Designing a minibinder against a Flavobacteriales DUF4286 protein

The target is a DUF4286 domain-containing protein from Flavobacteriales, and the binder has 72 residues. All structures here are models, and computation alone decides whether a change helps, harms or preserves binding.

Target sequence: MFIHNITTNVDESVVNDWLDWMHQTQIPAIMETGKFLSVKLCEVLVKEDLGGVTFAVQLTAETKEKLSSYLTDHSYKFKEAEMKLFNGKFGTFTTELKVISEYNH

Starting design: GIEELPITVKDALGEDVPVTFEYEKDGPKAPVVRKMYDAFLKAKAAQDRGEPVDAEAIPVLPADLKALFLPR

Predicted starting complex, target first:
């Protein structure tokens, strides 16, 4: 399994609008691509005051091929959609991870 | 316009971890993203010198990403 992790710092003025949009529009549309098994949206508990609120969206793909397909064919449109609504009010970093192991109780 | 800054760091097993930073170049979040990027640059420079990385000095890492830098 592979994780596409998107860490976004969102300006205080749009945090609630961003969260509503993520839940109602963006995440459902990302899931509709069929490239991911699940999504986890988290607030990052940062030690340093950076302003705004920092979130992590973790998209789990079954295969590297599905993750690569998303990045090539779909990622651009979702970046444009966020930019159209919240231009200048957020910044991101993305990380691609391979799941080595997972332990559950 | 959008600024895109790629960097590759290594995890605790020595595997490459690609990281890409994106922000509006002249937007109000550019200083925040640059601070995150500079912390990753410092971590990469320490790795290149064979020195330990202080994951707690990288202010916006989710906890599961901080584990990338912790010894096993």

The binder's second strand pairs with a target strand, with backbone hydrogen bonds running from binder Thr20 and Glu22 to target Thr94 and Thr92. Binder Val19, Phe21, Met36, Pro62 and Leu65 gather around target Phe93, while the first helix also reaches target Asn9, Asp11 and Leu50. Each trial makes replacements in the binder and is compared with the working design, the best one so far.

Trial 1. Asp64Ala alters a residue in the second helix that has no steady target contact. Introducing it lowers the predicted affinity. The variant has no reliable pose, so the cause is unclear, though this site near target Gln58 may prefer a polar side chain.

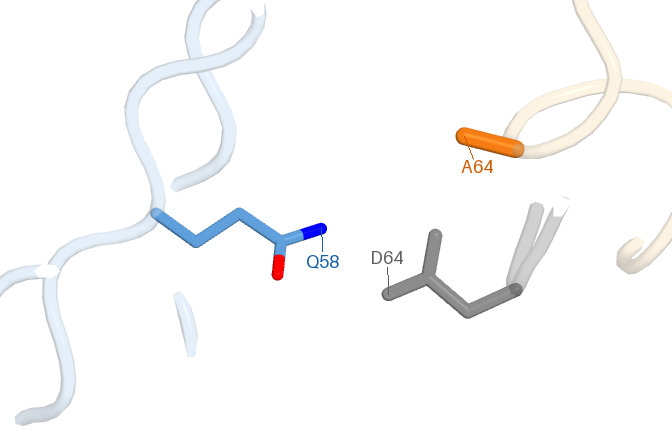
Asp64Ala overlaid on the earlier pose near target Gln58, with the old side chain gray, the new one orange and target residues blue. In every panel, a dashed line is a polar contact in that particular model; only those that persist from model to model count as bonds in the text.

Trial 2. Glu56Pro/Pro59Asp changes two loop residues: Glu56 forms a salt bridge with target Lys47, and Pro59 rests against target Glu48. The pair makes predicted binding weaker, and the placement becomes uncertain. Losing the bridge or bringing an acid near Glu48 could each be responsible.

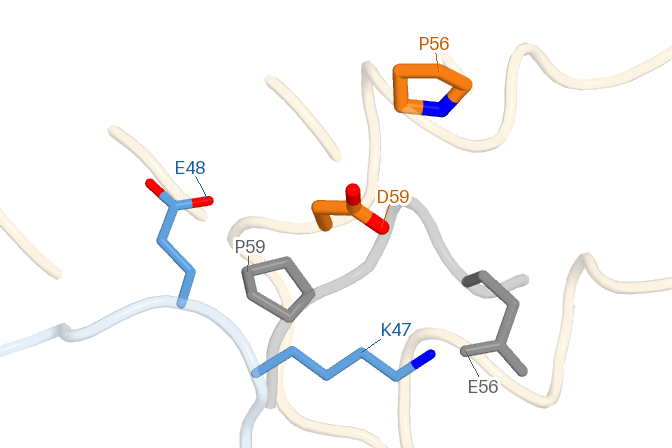
Glu56Pro/Pro59Asp with target Lys47 and Glu48.

Trial 3. Phe21Leu/Lys29Glu replaces a strand residue touching target Phe93 and a first-helix residue that hydrogen-bonds to target Asn9 and contacts Asp11 and Phe90. The predicted outcome is a large loss of affinity. No dependable pose emerges. The missing ring may matter, as may a negative charge beside Asp11.

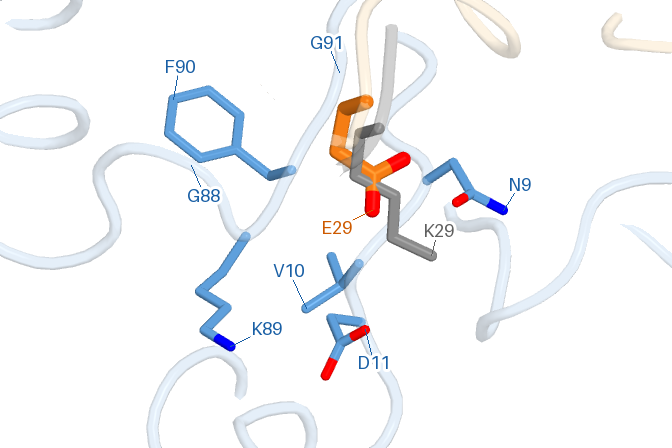
Lys29Glu with target Asn9, Asp11 and Phe90.

Trial 4. Ala39Met/Asp64Asn changes a residue in each helix, neither in steady contact with the target. The modeled complex suggests tighter binding, and this becomes the working design. Met39 grazes target Glu48 and Leu50, and Asn64 hydrogen-bonds to target Gln58. Binder Pro62 gains target Ala56, while Leu65 shifts from Phe93 to Asn5. The amide pairing is a plausible contributor, but the two replacements share the credit.

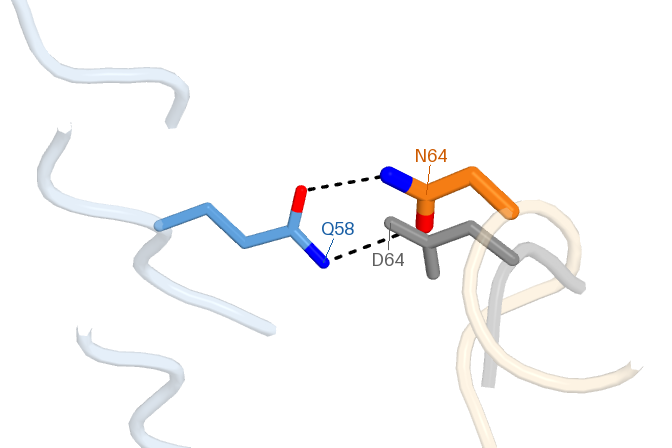
Asp64Asn with target Gln58.

Trial 5. Glu22Asp/Leu65Phe involves Glu22, which lies against target Lys79 and forms a salt bridge with it, and Leu65, which touches target Asn5 and Leu97. Introducing the pair sharply lowers the predicted affinity. Asp22 keeps the bridge and the backbone bond but loses the packing, and Phe65 trades Asn5 for Thr95. The acid may be too short, or the ring too bulky.

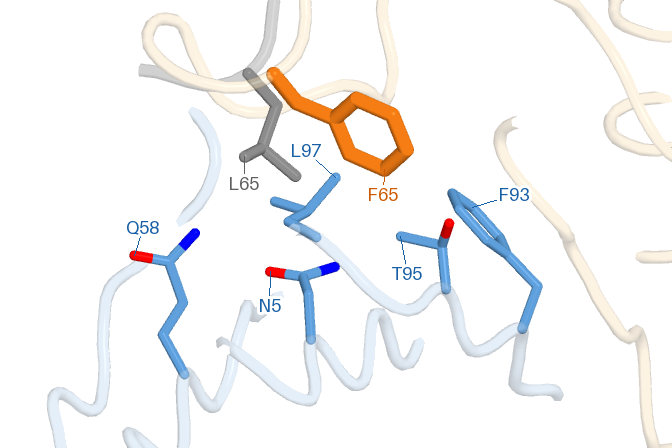
Leu65Phe with target Asn5, Thr95 and Leu97.

Trial 6. Val60Gln replaces a loop residue that now leans on target Phe93. It makes computed binding weaker. Gln60 leaves Phe93 for target Val46, Leu50 and Thr54, and hydrogen-bonds to Thr54 and the Glu48 backbone. Burying an amide has a cost, and these bonds apparently do not make up for the lost nonpolar contact.

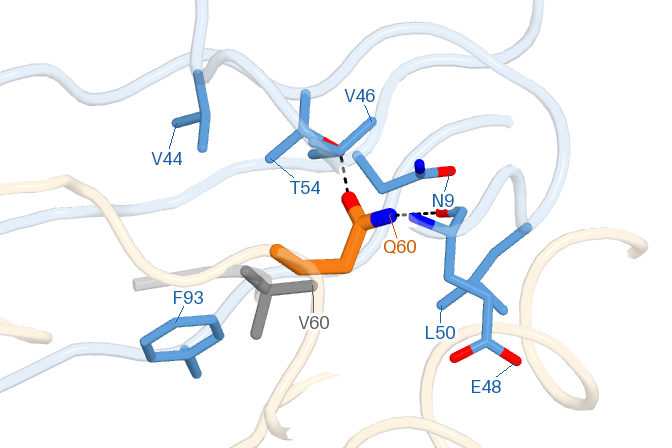
Val60Gln with target Val46, Glu48, Leu50, Thr54 and Phe93.

Trial 7. Pro62Ile replaces the loop proline that sits against target Ala56. A large loss of affinity is predicted, and the model cannot place the binder with confidence. Proline probably fits a shallow spot and holds the loop in shape, which a branched isoleucine may fail to do.

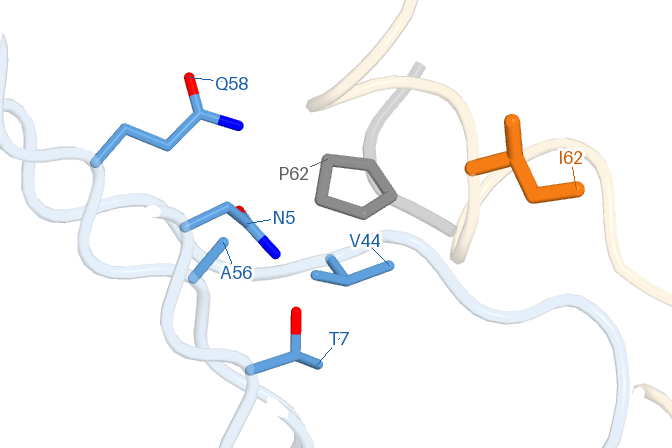
Pro62Ile overlaid on the earlier pose near target Val44 and Ala56.

Trial 8. Phe21Gln replaces the strand residue whose ring meets target Phe93. The modeling suggests much looser binding, with no settled pose. A polar amide is probably a poor substitute for an aromatic ring here. Phe21Leu may likewise have contributed to the result of trial 3.

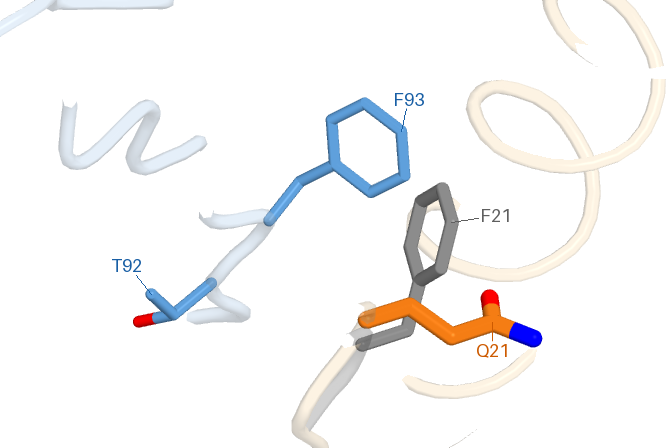
Phe21Gln with target Thr92 and Phe93.

Trial 9. Asn64Leu replaces the hydrogen-bond partner of target Gln58. Introducing it lowers the expected affinity. Leu64 touches target Leu97 instead, and binder Leu65 slips from Asn5 to Thr95. With alanine also unfavorable in trial 1, this position seems to call for a polar group.

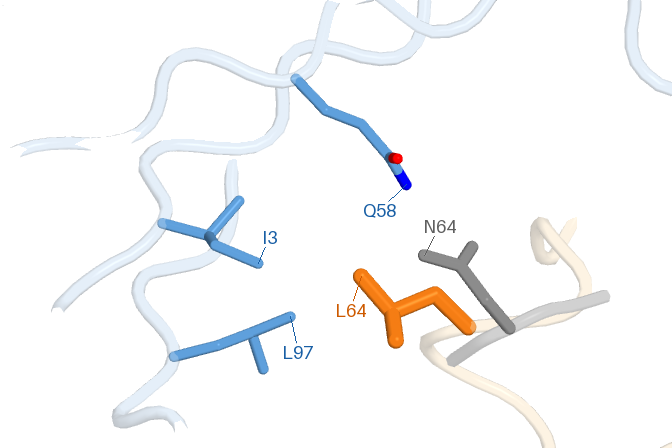
Asn64Leu with target Gln58 and Leu97.

Trial 10. Phe40Gln/Leu61Ile changes a first-helix residue in contact with target Phe93 and a loop residue that brushes target Val44. Together they make predicted binding much weaker and leave the pose undetermined. Either the polar glutamine or the reshaped loop side chain could disturb the nonpolar cluster around Phe93.

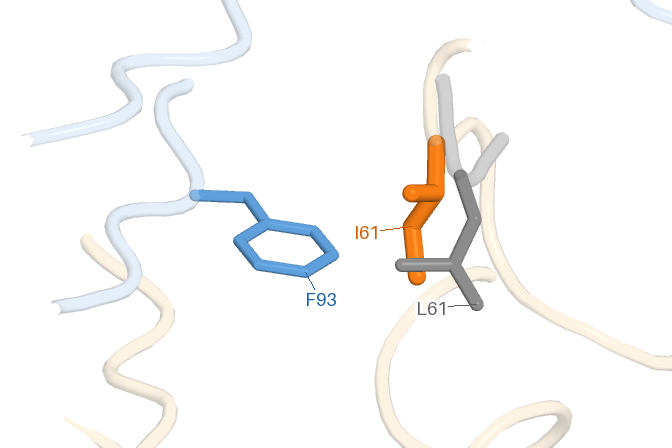
Leu61Ile with target Phe93.

Trial 11. Ile2Trp enlarges a first-strand residue that touches target Met83. Essentially no change in affinity is predicted, and the working design keeps Ile2. The tryptophan retains Met83 and adds target Phe90, so extra contact at this edge of the interface seems to be worth little.

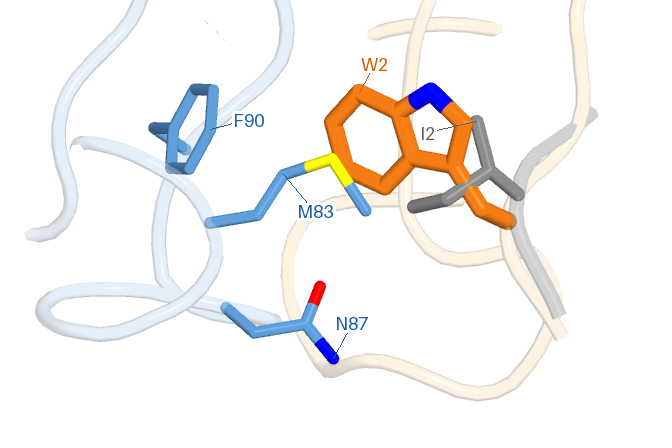
Ile2Trp with target Met83 and Phe90.

Trial 12. Phe40Tyr adds a hydroxyl to the first-helix ring that adjoins target Phe93. The modeled complex suggests far looser binding. Tyr40 still meets Phe93, and the binder even gains contacts with target Glu96, Leu97 and Ile100, although its Glu24 loses Gly88. The contacts do not explain the drop. The hydroxyl may be hard to accommodate in nonpolar surroundings.

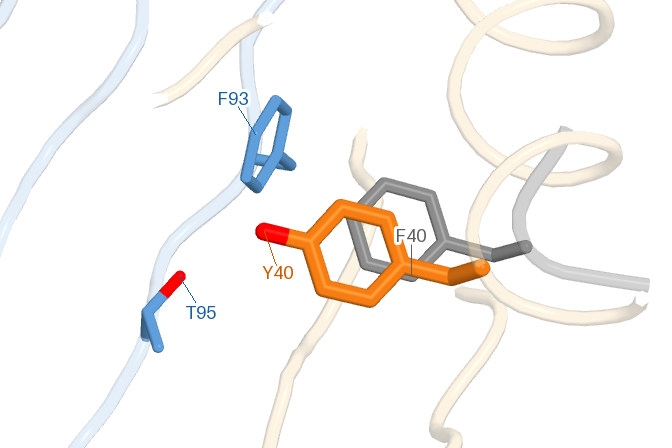
Phe40Tyr with target Phe93 and Thr95.

Trial 13. Val19Phe enlarges a second-strand residue lying against target Phe93 and Thr95. Introducing it greatly raises the predicted affinity, and it joins the working design. Phe19 has the same partners, while binder Pro18 gains a backbone hydrogen bond to Thr95 and binder Lys29 a salt bridge with target Asp11. The larger ring probably fills the space beside Phe93 and seats the strand better.

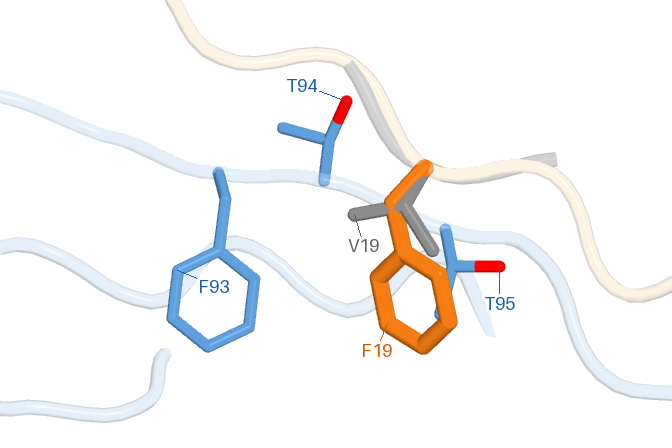
Val19Phe with target Phe93, Thr94 and Thr95.

Trial 14. Leu41Glu puts an acid at a first-helix position with no steady target contact. It makes predicted binding no different, and Leu41 stays. Glu41 is also out of contact, which probably explains why the charge is tolerated.

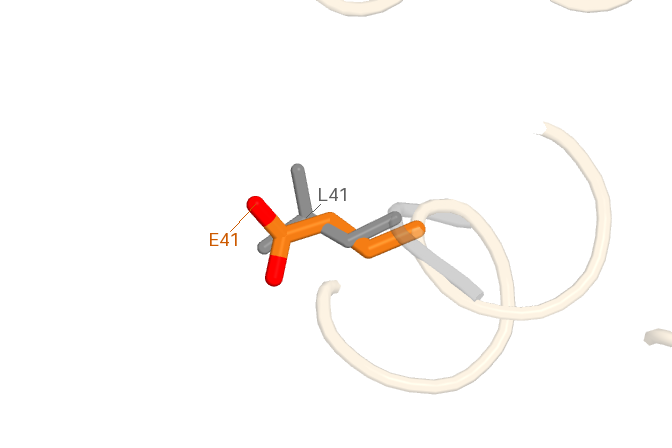
Leu41Glu, with no target residue near enough to draw.

Trial 15. Lys29Ala/Lys44Arg changes two first-helix lysines. Lys29 bonds to target Asn9, Asp11 and the Gly88 backbone and touches Lys89 and Phe90, whereas Lys44 has no steady partner. Predicted affinity is about unchanged, and the pair is not kept. Ala29 retains Gly88, Lys89 and Phe90, and Arg44 remains out of contact. The lysine's polar bonds appear dispensable, though new contacts with target Leu50 and Gly51 may compensate.

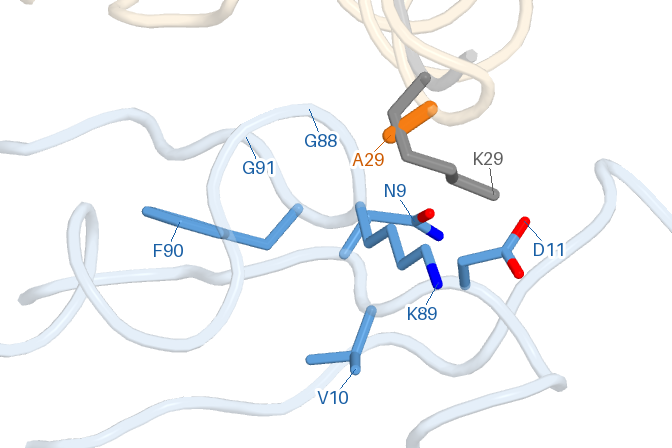
Lys29Ala with target Asn9, Asp11, Gly88, Lys89 and Phe90.

Trial 16. Glu22Tyr/Val60Tyr replaces the salt-bridge partner of target Lys79 and the loop valine touching target Val46 and Phe93. The model suggests much looser binding. Tyr22 spreads over Lys79, Met83 and Thr92, leaving binder Glu4 to pair with Lys79. Tyr60 trades Val46 for Leu50, and binder Phe40 loses Phe93. Crowding around Phe93 is one possible cause, and the loss of the original bridge is another.

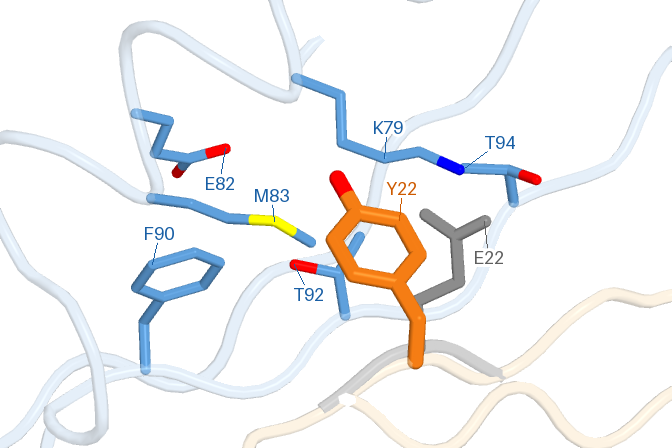
Glu22Tyr with target Lys79, Met83 and Thr92.

Trial 17. Thr20Val/Leu61Ile changes the strand residue paired with target Thr94 and the loop leucine now touching target Phe93. Introducing them lowers the predicted affinity steeply. Val20 preserves the backbone bond, but Ile61 only skims Val44 and Phe93. Poorer packing at position 61 would also fit trial 10, although Leu61Ile is not tested alone in either case.

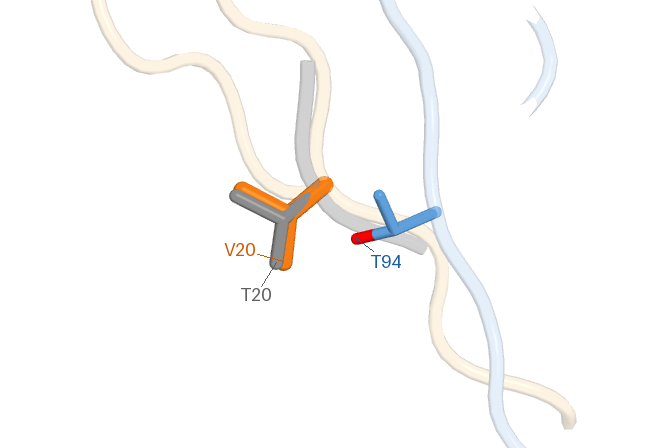
Thr20Val with target Thr94.

Trial 18. Leu65Tyr replaces the second-helix residue against target Asn5 and Leu97. It makes computed binding much weaker. Tyr65 keeps both partners and adds Thr95, but binder Pro62 loses target Val44 and Glu22 no longer lies along Lys79. A ring here may push the binder out of position, which would also fit Leu65Phe in trial 5.

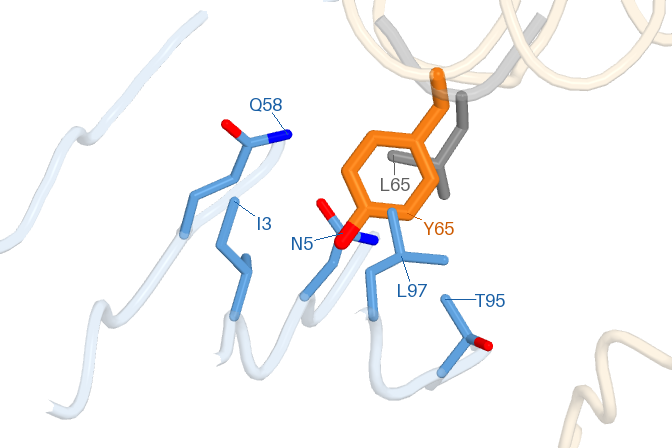
Leu65Tyr with target Asn5, Thr95 and Leu97.

The best design overall comes from trial 13 and carries Val19Phe/Ala39Met/Asp64Asn. It is predicted to bind far better than the starting design, and its interface is modeled with confidence.

Final design: GIEELPITVKDALGEDVPFTFEYEKDGPKAPVVRKMYDMFLKAKAAQDRGEPVDAEAIPVLPANLKALFLPR

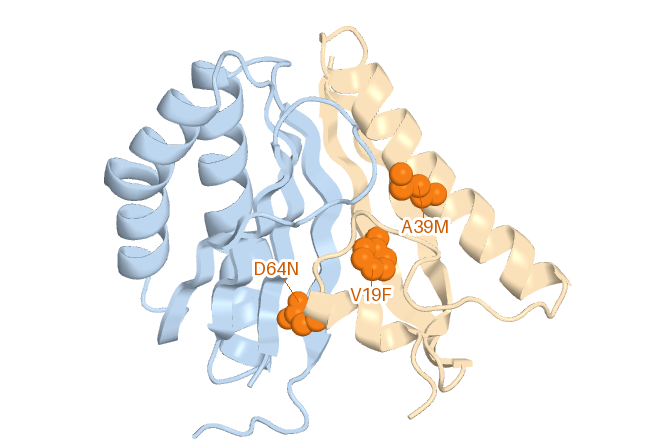
The final complex, with the target pale blue, the binder pale orange and side chains that differ from the start as orange spheres.

The predictions favor a binder that pairs its backbone with target Thr92 and Thr94 and encloses target Phe93 in closely fitting nonpolar side chains. That means phenylalanine at binder positions 19, 21 and 40, valine at 60 and probably leucine at 61. Around this center, they favor Pro62 against target Ala56, a polar residue such as Asn64 facing target Gln58, and Leu65 against target Asn5 and Leu97. Keeping Glu22 opposite target Lys79 is prudent, although it is only ever changed alongside another residue. Binder positions 2, 41 and 44 tolerate the replacements tried, and position 29 appears to accept alanine.

The predictions disfavor polar groups in the cluster around Phe93, even a tyrosine hydroxyl at 40, as well as isoleucine at 62, nonpolar side chains at 64 and aromatic rings at 65. On this target, a close fit around Phe93 appears to matter more than additional contacts elsewhere.